User: The target is an SCP2 sterol-binding domain-containing protein from Chloroflexota: MPTIKQLFEWMPQYANEAAIQGVTKTIQFNVTGDDEGQYYIQVADGKVDTGEGAIENPDATITTPADVWLQITSGQLNGAVAYMTGKFKATGDLTVLMAMQNWFNMPGG

The starting minibinder is: SREERYLYREYLRYFQKLVAAARDIEDDAERELALENLERMIEEELKKPPDEFRDMKIRVLRLAKRLVARVREEKRRQ

Modelled complex:
Amino acid sequence: MPTIKQLFEWMPQYANEAAIQGVTKTIQFNVTGDDEGQYYIQVADGKVDTGEGAIENPDATITTPADVWLQITSGQLNGAVAYMTGKFKATGDLTVLMAMQNWFNMPGG
Amino acid sequence: SREERYLYREYLRYFQKLVAAARDIEDDAERELALENLERMIEEELKKPPDEFRDMKIRVLRLAKRLVARVREEKRRQ
Repeated sequence: MPTIKQLFEWMPQYANEAAIQGVTKTIQFNVTGDDEGQYYIQVADGKVDTGEGAIENPDATITTPADVWLQITSGQLNGAVAYMTGKFKATGDLTVLMAMQNWFNMPGG
Repeated sequence: SREERYLYREYLRYFQKLVAAARDIEDDAERELALENLERMIEEELKKPPDEFRDMKIRVLRLAKRLVARVREEKRRQ
């Protein structure tokens, strides 16, 4: 499995170009555990950018242990089950959280 | 509008996916936790200030509540 830093570094190359057309949204990630820190995803102008650090006024914020998020993105853990059983926390515009799974061509969805 | 129809479809599919995921949890206690959290999420969304898609969102959220209730009834009979 990749590290959290590697995951965020790789995510732009998995972007679903059709799904992100016309999208202007940002997601803040607060990761705990391994590679603990803040990461962000920014979708705008038909492109996905990611990075480390805090972003102002994110549309949604996800707080998650690193291993939980890696298991979700690898398909080892069902993301919907993880969210509903409290494995990670999400706040803000939930339509962004819902749409995010379509923005990337990844096994964990 | 076109945007409204698209958002309705995606919003509905998302809640249907969440309800289906909860339904498929075999452990009774874990399934009930998931259903409780899903209901809480739906209620929080219903409390948010209205936006330009408010009527569509309300219809989907109310449908999602009924689907949760059906899962509980289905599992109660098992």

All structures and binding effects here are computed rather than measured.

The binder's Phe15, in helix 1, rests against target Met98. After F15T, does the binder bind more or less avidly?

Model: Less avidly, the prediction suggests. No reliable binding pose emerges, but a small polar threonine probably cannot replace the ring's hydrophobic packing. The starting design remains the template, the best so far.

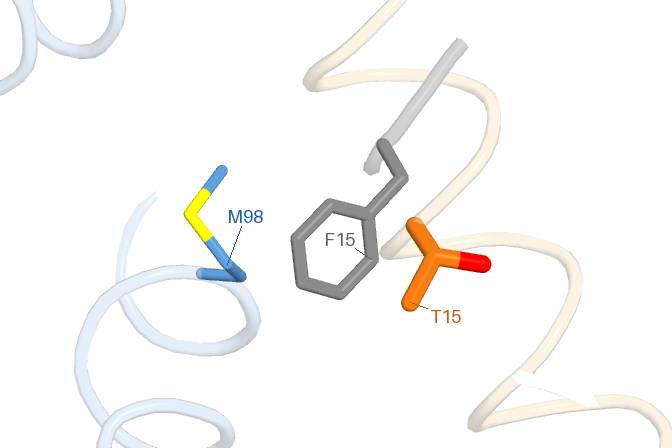
F15T beside target Met98, with the old side chain gray, the new one orange and target residues blue. These views use one predicted model apiece and draw its polar contacts as dashes; the text counts only contacts that most of the models share.

User: Leu18 in helix 1 touches target Ala80 and Met84, and Glu30 in helix 2 touches target Thr85. What consequence does L18I with E30D have?

Model: Predicted binding becomes weaker, and the pose is uncertain. Isoleucine branches closer to the backbone and aspartate is shorter, so either could spoil the fit.

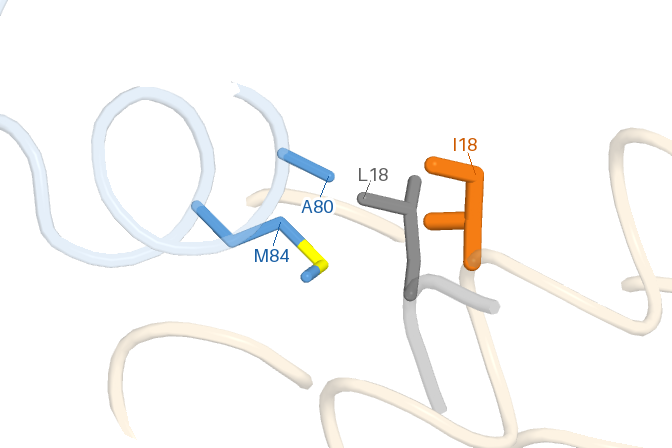
L18I with target Ala80 and Met84.

User: Compare E30Y, at that same contact with target Thr85, with the template: which binds more tightly?

Model: The template is expected to. The variant has no dependable pose; perhaps a bulky neutral ring suits this polar spot poorly.

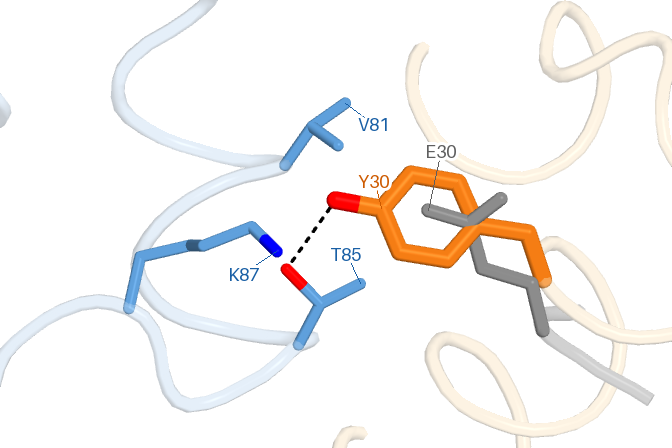
E30Y with target Val81, Thr85 and Lys87.

User: Ala21 in helix 1 grazes target Asn78, Ala80, Val81 and Met84. After A21V, is binding more or less avid?

Model: Apparently neither; modelled binding looks unchanged, so the template stays. Valine meets target Ala80 and Met84, but binder Glu45 loses target Leu94, possibly offsetting that gain.

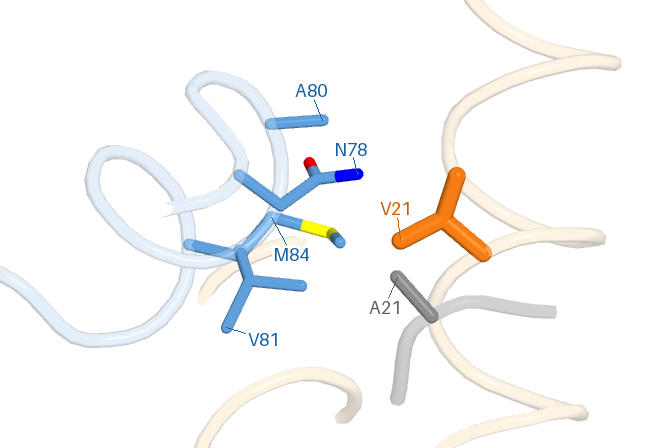
A21V with target Asn78, Ala80, Val81 and Met84.

User: Tyr14 in helix 1 lies against target Met98. What does Y14V do to binding?

Model: Predicted binding becomes stronger, and this variant becomes the template. Valine keeps the contact with target Met98, which now touches binder Leu18 and no longer binder Tyr11. A compact hydrophobic side chain may let the helix settle better there.

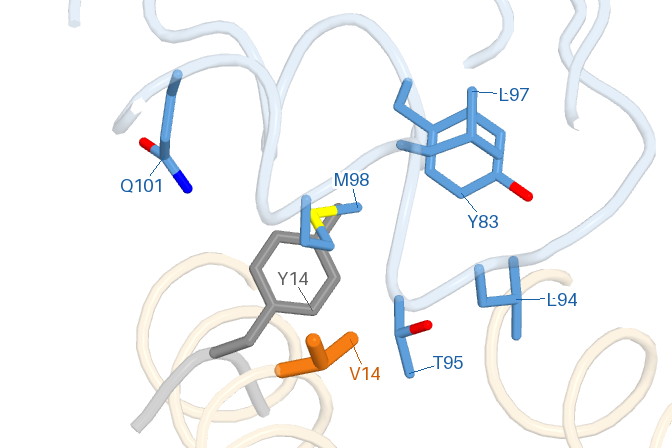
Y14V with target residues including Leu94, Thr95 and Met98.

User: Ala21 skims target Ala80, Val81 and Met84, while Lys57 in helix 3 has no lasting contact. Which binds more tightly, the A21G and K57N variant or the template?

Model: The template, by a wide predicted margin. Glycine might loosen the helix, but without a trustworthy pose or separate variants, the cause is unclear.

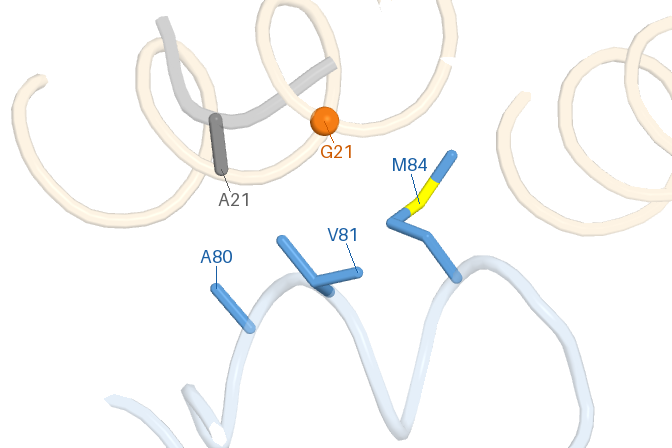
A21G with target Ala80, Val81 and Met84.

User: In helix 2, Glu30 touches target Thr85 and Asn37 hydrogen-bonds to the backbone of target Met84. After E30K with N37Q, is binding more or less avid?

Model: Far less avid in the prediction, with no settled pose. Glutamine may be too long for that hydrogen bond, or the new lysine may repel target Lys87.

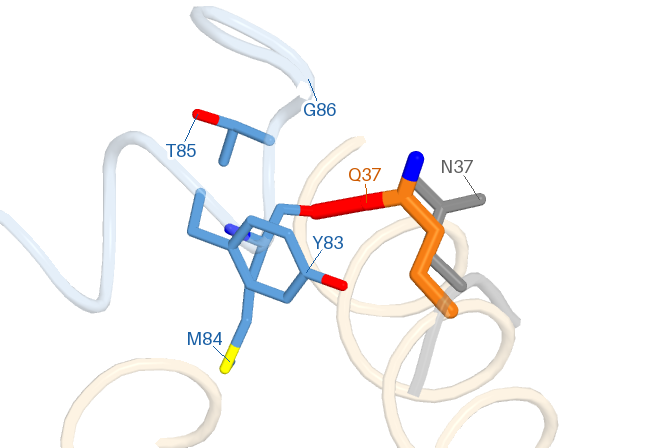
N37Q with target Tyr83, Met84, Thr85 and Gly86.

User: Met41 in helix 2 sits against target Tyr83 and Leu94. What consequence does M41L have?

Model: Computed binding strengthens, and the substitution is kept. Leucine retains both contacts, and binder Leu18 now reaches target Tyr83. The less flexible leucine may fit this hydrophobic patch more snugly.

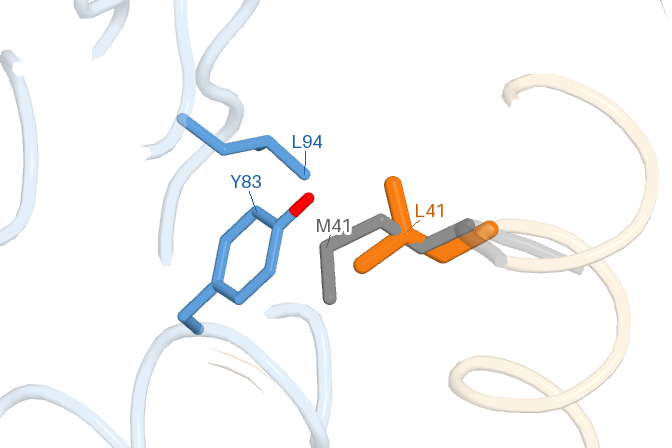
M41L with target Tyr83 and Leu94.

User: Glu10 in helix 1 brushes target Thr95, and Phe53 in helix 3 has no consistent contact. Which binds more tightly, the E10K and F53E variant or the template?

Model: Neither; they are predicted to be about equivalent, and the template stands. Lys10 only brushes the same threonine and Glu53 finds no regular partner, which probably explains the tie.

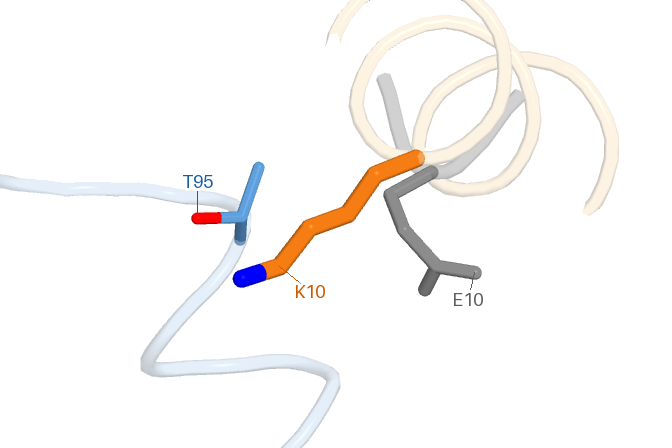
E10K with target Thr95.

User: Lys17 in helix 1 just reaches target Gln101, and Phe53 remains unengaged. After K17V with F53E, is binding more or less avid?

Model: More avid, the model suggests, and both are carried forward. Val17 presses against target Met98, though binder Phe15 loses target Leu94. Glu53 makes no stable contact, so added hydrophobic packing is a plausible reason, but neither substitution is isolated.

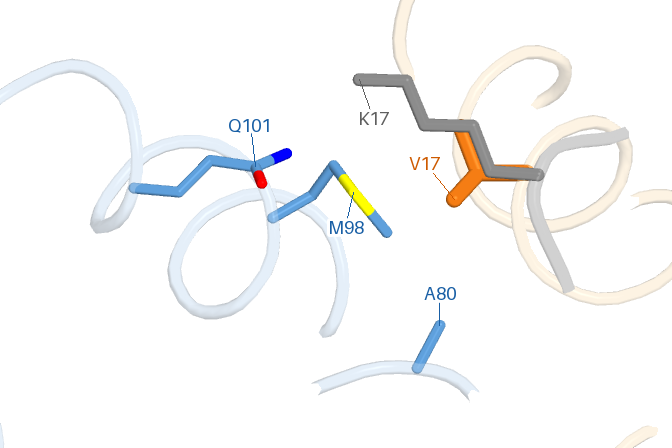
K17V with target Ala80, Met98 and Gln101.

User: Ala21 now rests on target Ala80, and Lys57 still lacks a partner. What does A21G with K57N do on this template?

Model: Predicted binding becomes much weaker. Gly21 only grazes target Val81, and Asn57 makes no lasting contact. The alanine's packing seems to be lost without compensation.

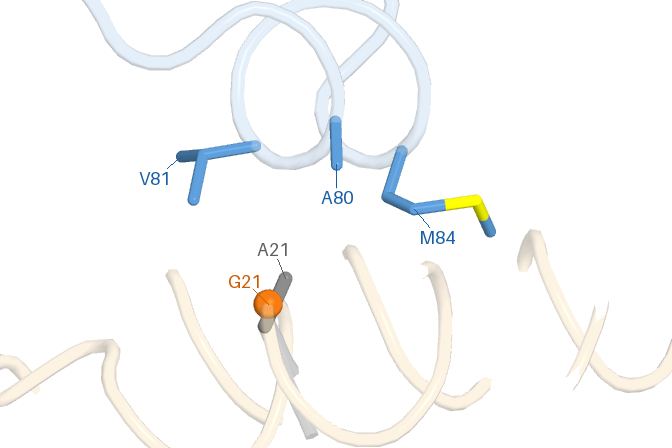
A21G with target Ala80, Val81 and Met84.

User: Neither Arg13 in helix 1 nor Lys57 touches the target consistently. Compare R13E plus K57N with the template: which binds more tightly?

Model: The template does, by prediction. Neither new residue engages the target, so the contacts do not explain the loss.

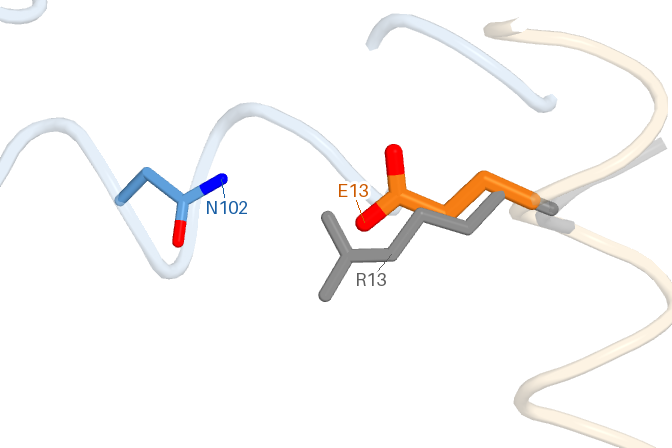
R13E with target Asn102.

User: Glu10 still brushes target Thr95. After E10K alone, is binding more or less avid?

Model: Apparently neither; computed binding looks unchanged, and Glu10 stays. Lysine lies more fully against that threonine, but the position seems to tolerate either charge.

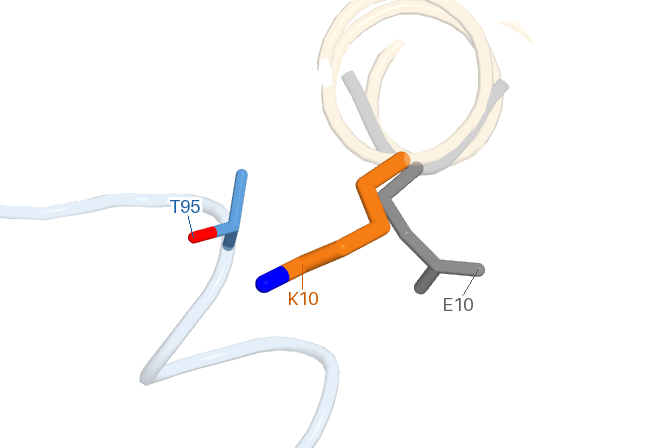
E10K with target Thr95.

User: Gln16 in helix 1 has no regular contact, and Ala21 rests on target Ala80. What consequence does Q16E with A21G have?

Model: Binding is predicted to weaken. Glu16 gains no partner and Gly21 only skims target Val81, so unreplaced packing may again be the cost.

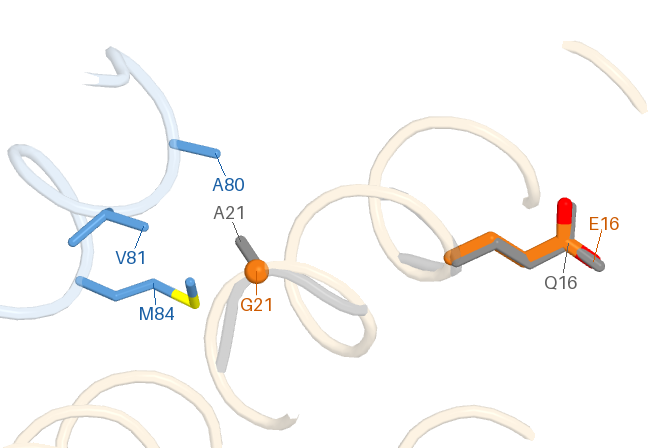
A21G and Q16E with target Ala80, Val81 and Met84.

User: Leu46 in helix 2 has no stable contact, while Ala21 still touches target Ala80. Which binds more tightly, the A21G and L46E variant or the template?

Model: The variant is predicted to, and it becomes the template. Gly21 lightly touches target Asn78, Ala80, Val81 and Met84, while Glu46 stays unengaged. Binder Asp24 gains a hydrogen bond to target Asn78, and binder Tyr11 meets target Leu94 and Thr95. Binder Leu18 loses target Ala80 and Tyr83, and binder Glu30 loses target Thr85. The binder appears to shift, perhaps compensating for the missing methyl group. Since A21G fares worse in its other pairings, the gain cannot be assigned to glycine alone.

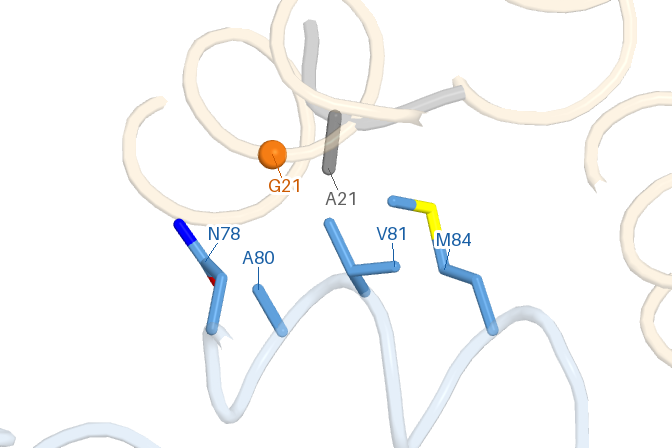
A21G with target Asn78, Ala80, Val81 and Met84.

User: Asn37 hydrogen-bonds to the backbone of target Tyr83 and Met84 and lies against target Met84, Thr85 and Gly86. Val68 in helix 3 grazes that methionine. After N37I with V68Y, is binding more or less avid?

Model: Much less avid, the model indicates, with no reliable pose. Isoleucine's side chain cannot make those hydrogen bonds, and tyrosine may crowd the methionine; either could be responsible.

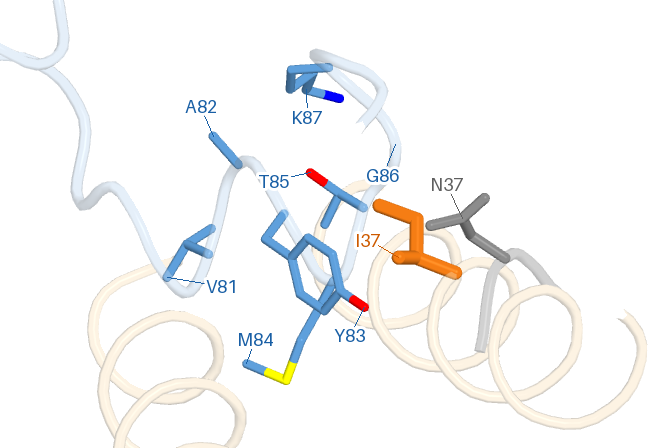
N37I, laid onto the earlier design's pose, with target residues Val81 through Lys87.

User: Arg13 still lacks a partner, but Lys57 now touches target Leu94. What does R13E with K57N do here?

Model: Predicted binding becomes stronger, and both are kept. Asn57 retains that contact and hydrogen-bonds to the backbone of target Gly92 and Leu94, while Glu13 grazes target Ala99 and Asn102. Binder Glu53 meets target Gly92, and binder Glu10 hydrogen-bonds to target Thr95, though it nears the like-charged target Asp93. Binder Tyr11 and Val14 lose target Leu94, and Tyr11 also loses target Thr95. This pair fared worse earlier, so the intervening shift may have brought position 57 within hydrogen-bonding reach.

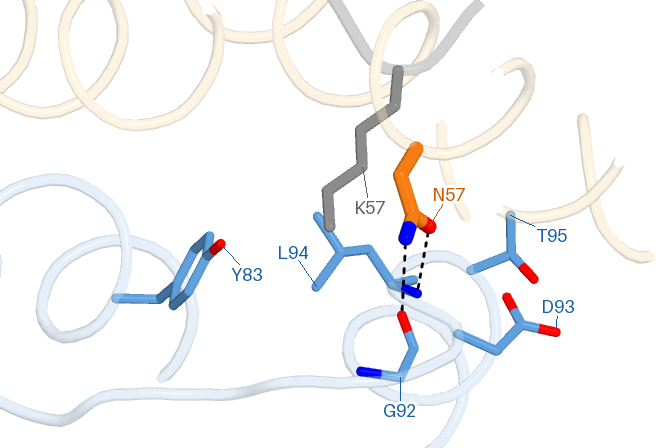
K57N with target Tyr83, Gly92, Asp93, Leu94 and Thr95.

User: Which design is best overall?

Model: The one carrying R13E, Y14V, K17V, A21G, M41L, L46E, F53E and K57N: SREERYLYREYLEVFQVLVAGARDIEDDAERELALENLERLIEEEEKKPPDEERDMNIRVLRLAKRLVARVREEKRRQ

It is predicted to bind far better than the starting design, with a confidently modelled interface.

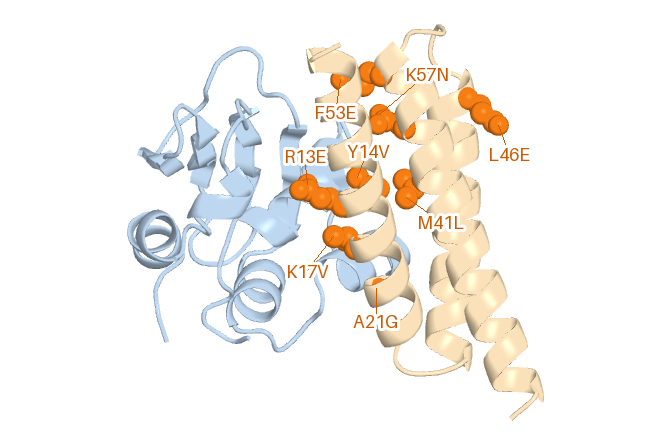
The final complex, with the target pale blue, the binder pale orange and side chains that differ from the start as orange spheres.

User: What does this target want from a binder?

Model: The predictions favor compact hydrophobic side chains over its nonpolar surface. Binder Val14, Val17 and Leu18 surround target Met98. Binder Leu41 and Leu61 cover target Tyr83, and binder Ala34, Leu38 and Val68 meet target Met84.

They also favor short polar side chains placed for hydrogen bonding: binder Asn37 to the target backbone at Tyr83 and Met84, binder Asn57 to the target backbone at Gly92 and Leu94, and binder Asp24 to target Asn78. Binder Glu30 ends in a salt bridge with target Lys87, and every variant replacing it fares worse.

In the binder, they discourage threonine at 15 and the pairs L18I with E30D, E30K with N37Q, and N37I with V68Y. Gly21 and Asn57 are best not copied in isolation: the first appears in an improvement only with Glu46, and the second only with Glu13 once that pair is in place.